# Minibinder variants against a DsrE family protein

The target is a DsrE family protein from Mesonia.

Target sequence: MKNTIMICCSLFFFGMATSSLKAQTQLEKNKYAVLSKKIQQLPAILQTATALENEDSELFGEFQVIFCGKTLQNIPQNQEFIALLKTAKKQGVKIFACGISLTKFNLSKKDVPPGLPITENGILHAFQLQKQGFLTLSI

Starting binder: SLRFLIRILRERIAALRELRRIYRRVRRKNPGLPPNRSQRRLAEAIRTLAFQVTLDTIAIIIVIIANN

In silico complex, binder last:
């Protein structure tokens, strides 16, 4: 029965087709991270995130910012910075404060505005993102 | 069944169309630059899916011929 063999061969090629359509069409998106020691850089960082979102379009994945160092002392009650955190949240930019740096500069969770999550180790966080394929810069 | 195979082909063609639309859009945003890594991966996915659509079409034609 040649027809049966031809049908089996055709189904074999369909079966040789790779994984589900969802896996075949999953976009590999660009992911970005900035490690910064100066909170006054946040407006420029957000401007960069906007430009990358526009450039990447559907290929834009995610943008994270990690603040480490002495600059964290300038966060408590800093209304300009708090307003920028709200802008970042609306834009979908994730911003973290380094927990090691908070401790080093005698700051507690109370000194950090609501909506600024703390990552235990900002440098480790950056390397973990890099291992996940984030394009990471330290400025 | 043939109906199942045709449904799979239609789904893959629709997906291919969408991926090409995305690729054209992102290429227009930076026309003077070579494709970046994400864009190259998308182009590879488009080529792979286009090849699979060709194989699906041939397979469906073979099934139609075999049933006659």
């Amino acid at each position: 029965m040649k027809n049966t063999i031809m049908i089996c061969c055709s189904l074999f090629f369909f079966g040789m087709a790779t994984s589900s359509l969802k896996a075949q069409t999953q976009l590999e998106k660009n992911k970005y991270a900035v490690l910064s020691k100066k909170i006054q850089q946040l407006p420029a960082i957000l401007q960069t995130a906007t430009a990358l979102e526009n450039e990447d379009s559907e290929l834009f994945g995610e943008f994270q910012v990690i603040f480490c160092g002495k600059t964290l002392q300038n966060i408590p009650q800093n209304q300009e910075f708090i307003a920028l955190l709200k802008t970042a949240k609306k834009q979908g930019v994730k911003i973290f404060a380094c927990g090691i740096s908070l401790t080093k500069f005698n700051l507690s969770k109370k000194d950090v505005p609501p909506g600024l999550p703390i990552t235990e180790n900002g440098i480790l966080h950056a390397f973990q993102l890099q291992k996940q394929g984030f394009l990471t810069l330290s400025i | 069944s043939l109906r199942f195979l045709i449904r799979i082909l239609r789904e893959r063609i629709a997906a291919l169309r969408e991926l090409r639309r995305i690729y054209r859009r992102v290429r227009r945003k930076n026309p003077g630059l070579p494709p970046n890594r994400s864009q190259r991966r998308l182009a590879e996915a488009i080529r792979t899916l286009a090849f699979q659509v060709t194989l699906d079409t041939i397979a469906i034609i073979i099934v139609i011929i075999a049933n006659n």

All structures and binding effects here are computed, not measured.

## Design 1: Ser38→Pro

The Ser38→Pro variant is predicted to bind more avidly than the starting binder. In the binder's second helix, Ser38 hydrogen-bonds to target Asn30 and the backbone of target Glu28. Proline instead rests against target Glu28, Lys29 and Asn30, suggesting that a snug ring suits this spot better than a polar group. This becomes the baseline.

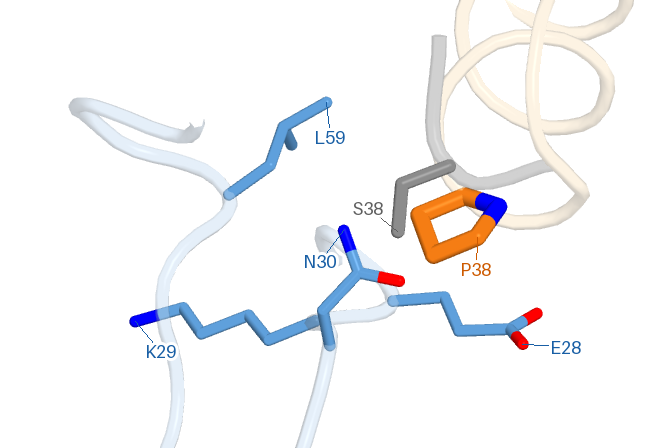
Ser38→Pro beside target Glu28, Lys29, Asn30 and Leu59, with the old side chain gray, the new one orange and target residues blue. Throughout, dashed lines are the polar contacts of just the one model drawn; a bond that most other predictions lack is treated as absent in the text.

## Design 2: Arg12→Lys

Arg12→Lys brings a predicted gain in affinity. In the binder's first helix, arginine lies against target Thr18, whereas lysine meets target Leu21, plausibly a better hydrophobic partner for its methylene chain. The edit is kept.

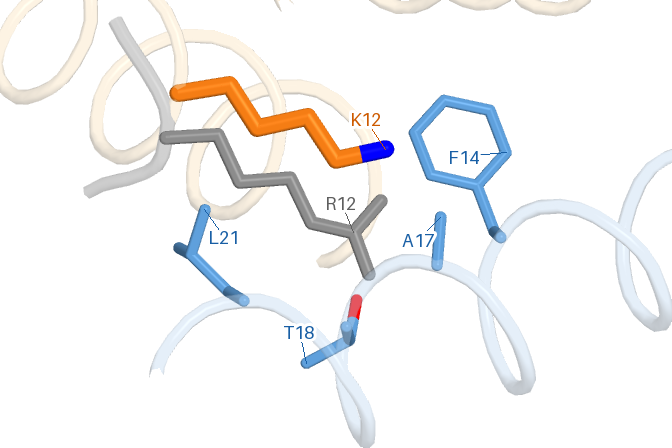
Arg12→Lys with target Phe14, Ala17, Thr18 and Leu21.

## Design 3: Ala15→His and Ala66→Tyr

With Ala15→His and Ala66→Tyr, predicted binding deteriorates sharply. Histidine presses on target Leu21, which alanine only grazes, and position 66 moves from target Ile7 to Met6. Binder Leu19 and Gln52 lose contacts with target Thr25 and Gln24, while binder Glu18 nears the similarly charged target Glu58. Added bulk may disturb the fit, though neither edit is tested alone.

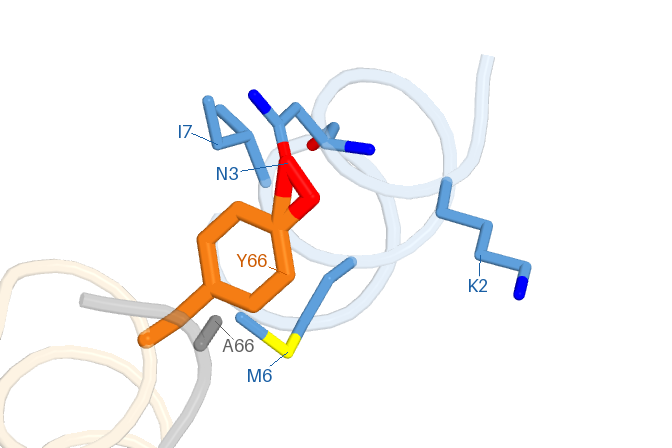
Ala66→Tyr with target Lys2, Asn3, Met6 and Ile7.

## Design 4: Leu5→Met

The Leu5→Met variant is expected to bind about as well as the baseline. Both hydrophobic side chains reach from the first helix to target Leu11 and Phe14, although binder Ile60 loses its contact with that phenylalanine. Leucine stays.

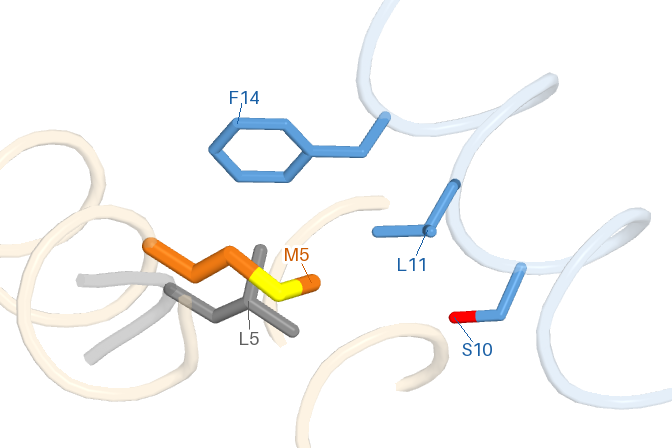
Leu5→Met with target Ser10, Leu11 and Phe14.

## Design 5: Leu5→Trp

Leu5→Trp gives essentially no change in computed affinity. Tryptophan has no stable contact to replace leucine's with target Leu11 and Phe14, and binder Ile8 also leaves Phe14. This end of the first helix seems to contribute little, and leucine remains.

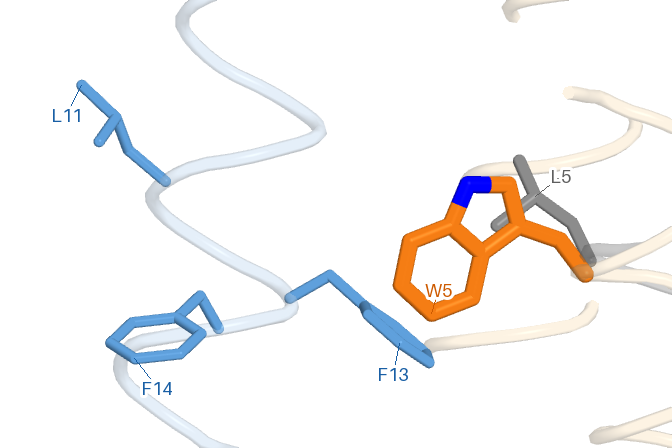
Leu5→Trp with target Leu11, Phe13 and Phe14.

## Design 6: Glu11→Asp

With Glu11→Asp, modelled binding is about unchanged. Either acid on the first helix only brushes target Leu21, so shortening the side chain probably has little to disrupt. The baseline stands.

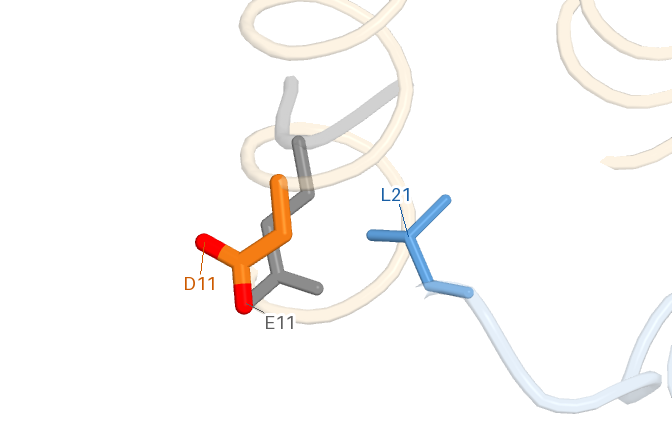
Glu11→Asp near target Leu21.

## Design 7: Arg37→His

The Arg37→His variant is expected to bind much like the baseline. On the second helix, arginine's packing and salt bridge with target Glu28 give way to a hydrogen bond. New hydrogen bonds elsewhere, including binder Asn36 to target Asn30, may compensate. Arginine is retained.

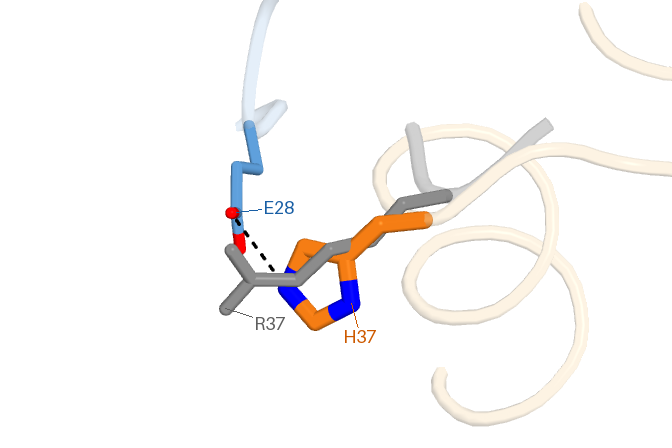
Arg37→His beside target Glu28.

## Design 8: Pro38→Asn

Pro38→Asn shows a predicted loss in affinity. Asparagine hydrogen-bonds to target Asn30 and the backbone of target Glu28 and Lys29, but keeps proline's packing only at Glu28. Binder Arg37 also loses its salt bridge. As with serine, hydrogen bonds seem a poor substitute for the ring, so proline stays.

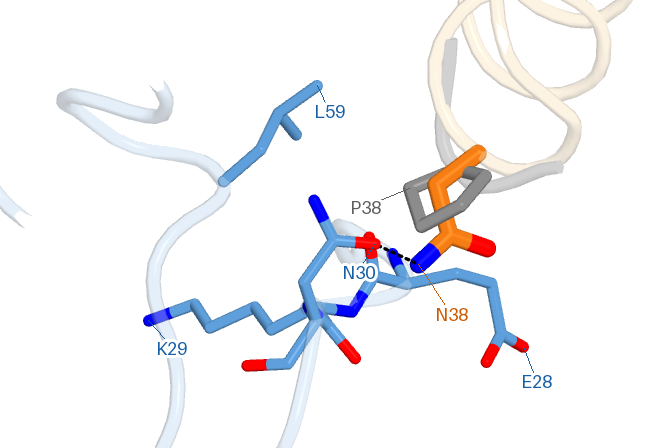
Pro38→Asn with target Glu28, Lys29, Asn30 and Leu59.

## Design 9: Leu49→Pro and Asp56→Glu

With Leu49→Pro and Asp56→Glu, predicted binding deteriorates. Position 49 loses its light touch on target Leu21, Gln24 and Thr25, and position 56 moves from target Phe14 to Phe13 and Met16. The binder shifts, and its Gln52 no longer bonds to target Gln24. Proline in the middle of the second helix may distort it, unlike Pro38 near its start, but the two edits cannot be separated. Neither is kept.

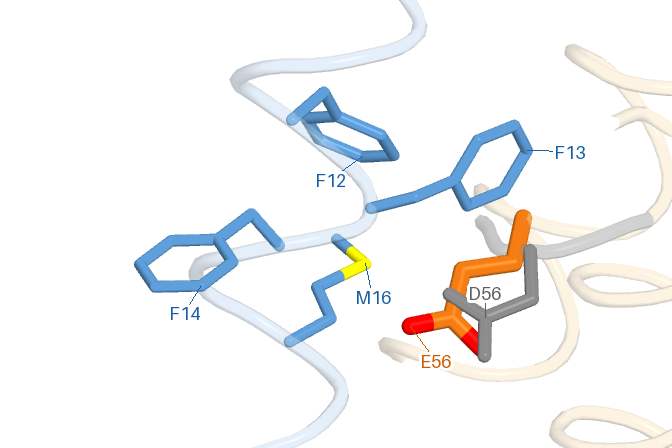
Asp56→Glu with target Phe12, Phe13, Phe14 and Met16.

## Design 10: Leu42→Ile and Gln52→Thr

The variant with Leu42→Ile and Gln52→Thr, both in the second helix, is predicted to bind far less avidly than the baseline. Isoleucine keeps the contact with target Leu59 and adds target Leu27. The shorter threonine still meets target Ala17 but lacks the hydrogen bond to target Gln24. That loss could matter, as could placing two β-branched residues in a helix.

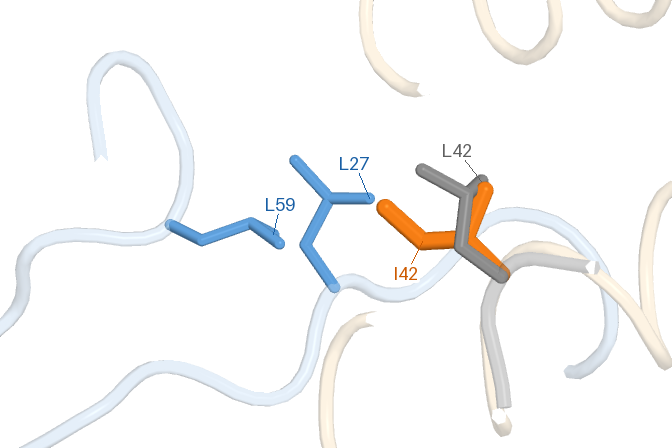
Leu42→Ile with target Leu27 and Leu59.

## Design 11: Ile22→Arg

Ile22→Arg produces a large loss in computed affinity. Isoleucine, on the first helix, lies against target Glu58. Arginine might seem a natural partner for that acid, but the complex cannot be modelled reliably, so there are no new contacts to explain the result. Isoleucine stays.

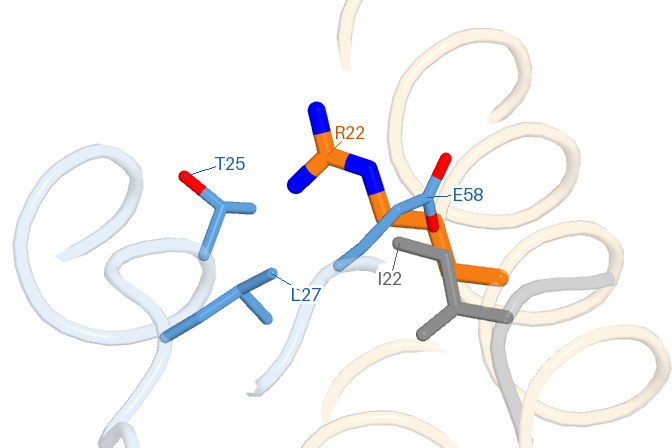
Ile22→Arg with target Thr25, Leu27 and Glu58.

## Design 12: Leu19→Ser

With Leu19→Ser, modelled binding weakens relative to the baseline. Leucine reaches from the first helix to target Thr25, while the small, polar serine finds no lasting partner. Binder Gln52 also loses its bond to target Gln24, so leucine may help seat this region.

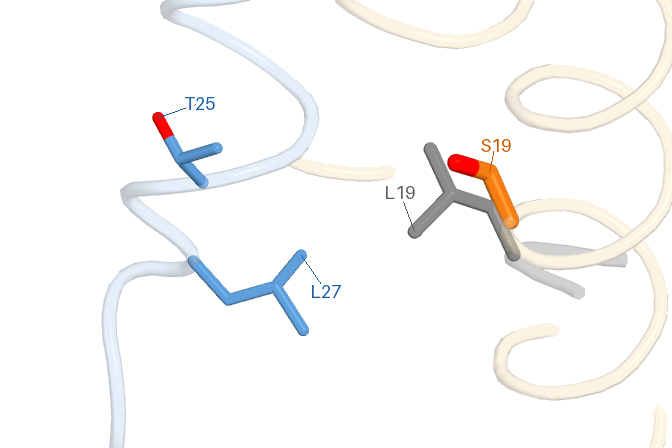
Leu19→Ser with target Thr25 and Leu27.

## Design 13: Ala45→Gln

The Ala45→Gln variant is predicted to bind more avidly than the baseline. Alanine, on the second helix, scarcely reaches target Gln24. Glutamine hydrogen-bonds to the backbone of target Gln24 and Gln26, apparently having the length to reach peptide groups exposed where the target's helix ends. It is carried forward.

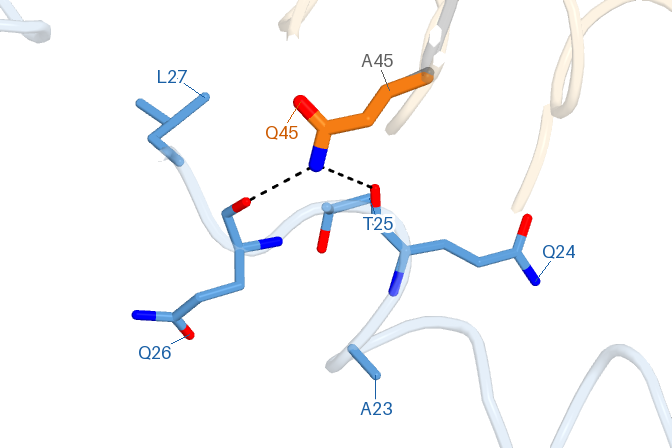
Ala45→Gln with target Ala23 through Leu27.

## Design 14: Leu5→Met

On the updated baseline, Leu5→Met again gives no real change in predicted affinity. Leucine touches target Phe14 here, whereas methionine makes no persistent contact, reinforcing the impression of a tolerant position. The edit is not kept.

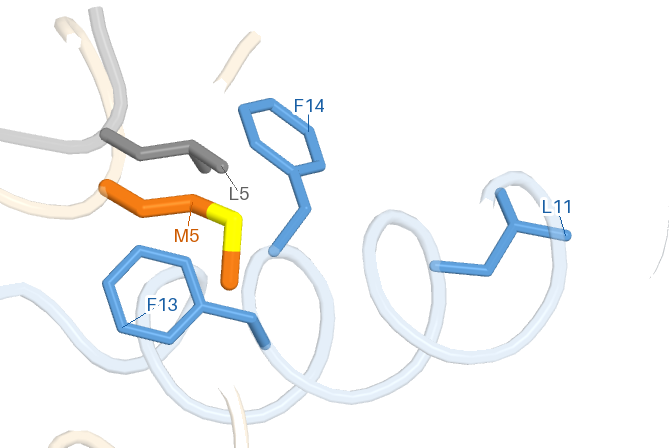
Leu5→Met with target Leu11, Phe13 and Phe14.

## Design 15: Leu49→Lys and Asn67→Phe

With Leu49→Lys and Asn67→Phe, predicted binding deteriorates greatly. Lysine gives up leucine's faint contacts with target Leu21, Gln24 and Thr25, while position 67, at the second helix's end, has no steady partner either way. Binder Lys12 leaves target Ala17 and Leu21, and binder Gln52 loses its hydrogen bond. A charge at 49 may unsettle this patch, but its effect is not isolated. Both edits are dropped.

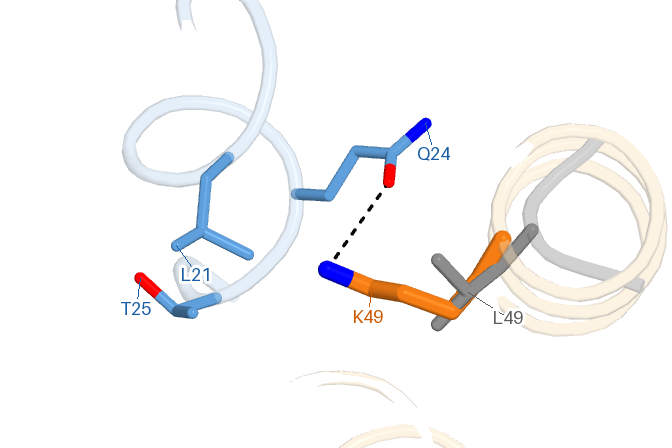
Leu49→Lys with target Leu21, Gln24 and Thr25.

## Design 16: Arg25→Asn and Leu33→Arg

The variant with Arg25→Asn and Leu33→Arg is predicted to bind more tightly than the baseline. On the first helix, position 25 trades packing and a salt bridge with target Glu58 for hydrogen bonds to target Ser57 and Glu58. In the binder's loop, where leucine has no stable partner, arginine forms a salt bridge with target Glu55. Either edit could supply the gain on this acidic surface, and both are kept.

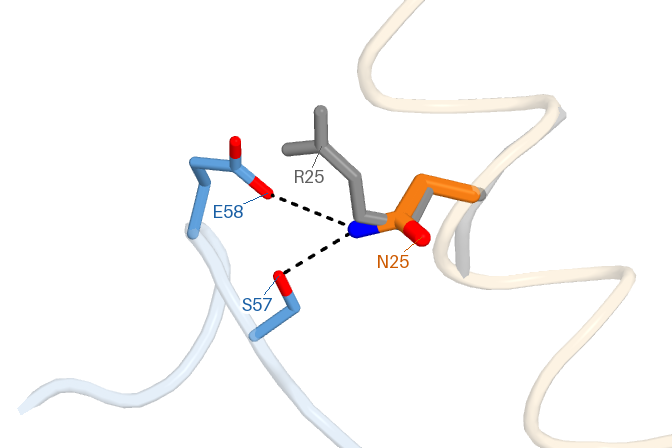
Arg25→Asn with target Ser57 and Glu58.

## Design 17: Asn36→Tyr

Asn36→Tyr gives a predicted loss in affinity. Asparagine in the binder's loop hydrogen-bonds to target Asn30, while tyrosine, perhaps too bulky to take its place, holds no contact. Distant binder Ala66 also comes away from target Asn3 and Ile7. Asparagine stays.

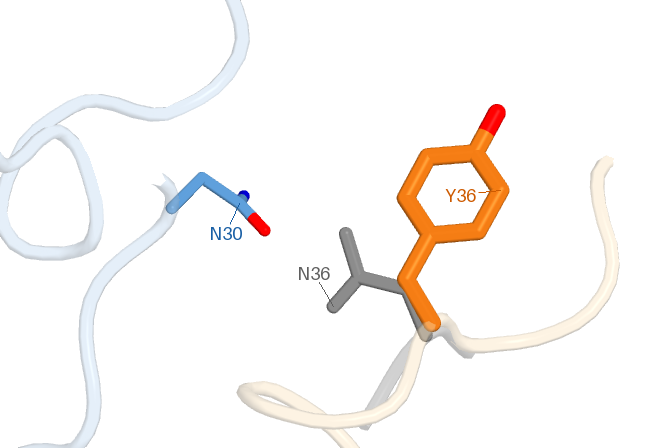
Asn36→Tyr near target Asn30.

## Design 18: Pro38→Asn and Asp56→Ile

With Pro38→Asn and Asp56→Ile, modelled binding declines. Asparagine again swaps much of proline's packing for hydrogen bonds. Isoleucine loses aspartate's contact with target Phe14, which binder Leu5 and Ile8 also leave. Since Pro38→Asn alone is unfavorable in design 8, isoleucine's share is unclear. Neither is kept.

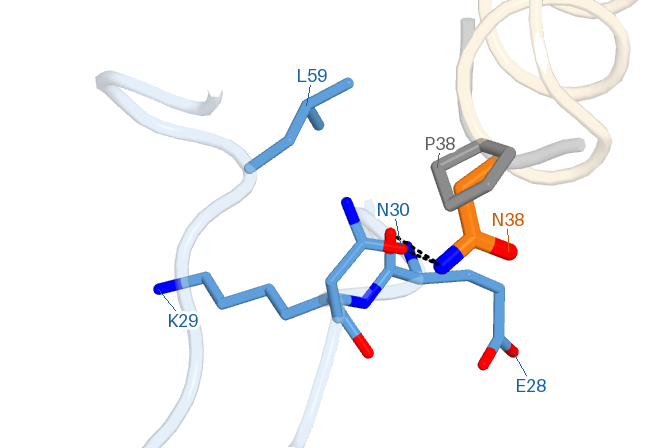
Pro38→Asn with target Glu28, Lys29, Asn30 and Leu59.

## What the target wants

The best overall is design 16, which carries Arg12→Lys, Arg25→Asn, Leu33→Arg, Ser38→Pro and Ala45→Gln and is predicted to bind far better than the start.

Final binder: SLRFLIRILREKIAALRELRRIYRNVRRKNPGRPPNRPQRRLAEQIRTLAFQVTLDTIAIIIVIIANN

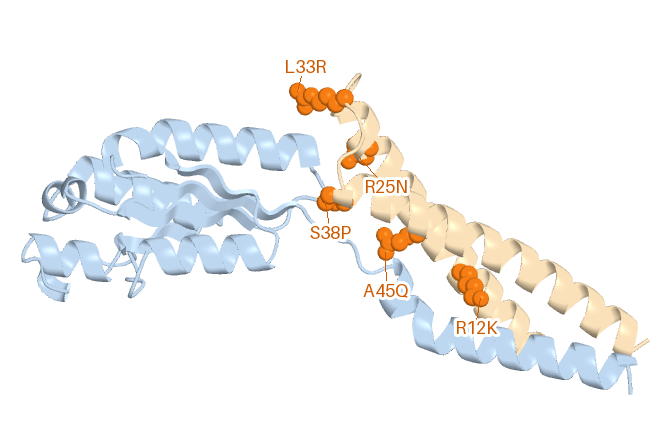
The final complex, with the target pale blue, the binder pale orange and side chains that differ from the start as orange spheres.

Along the target's helix, the predictions favor binder Lys12 against target Leu21, a hydrophobic Leu19 against target Thr25, and long amides at binder positions 45 and 52 to hydrogen-bond around target Gln24. The Gln52 bond disappears in several designs predicted to be weaker, though always alongside other changes.

Around target Glu28 to Asn30, the predictions favor proline at binder position 38 and asparagine at 36. The acidic stretch from target Glu55 to Glu58 is best served by binder Asn25 and Arg33 together, with hydrophobic Ile22 beside them.

Binder positions 5, 11 and 37 tolerate the edits tried. The predictions argue against serine at 19, arginine at 22, tyrosine at 36 and small polar residues at 38. On the less certain evidence of paired edits, they also discourage bulk at 15 and 66, proline or lysine at 49, and β-branching at 42 and 52.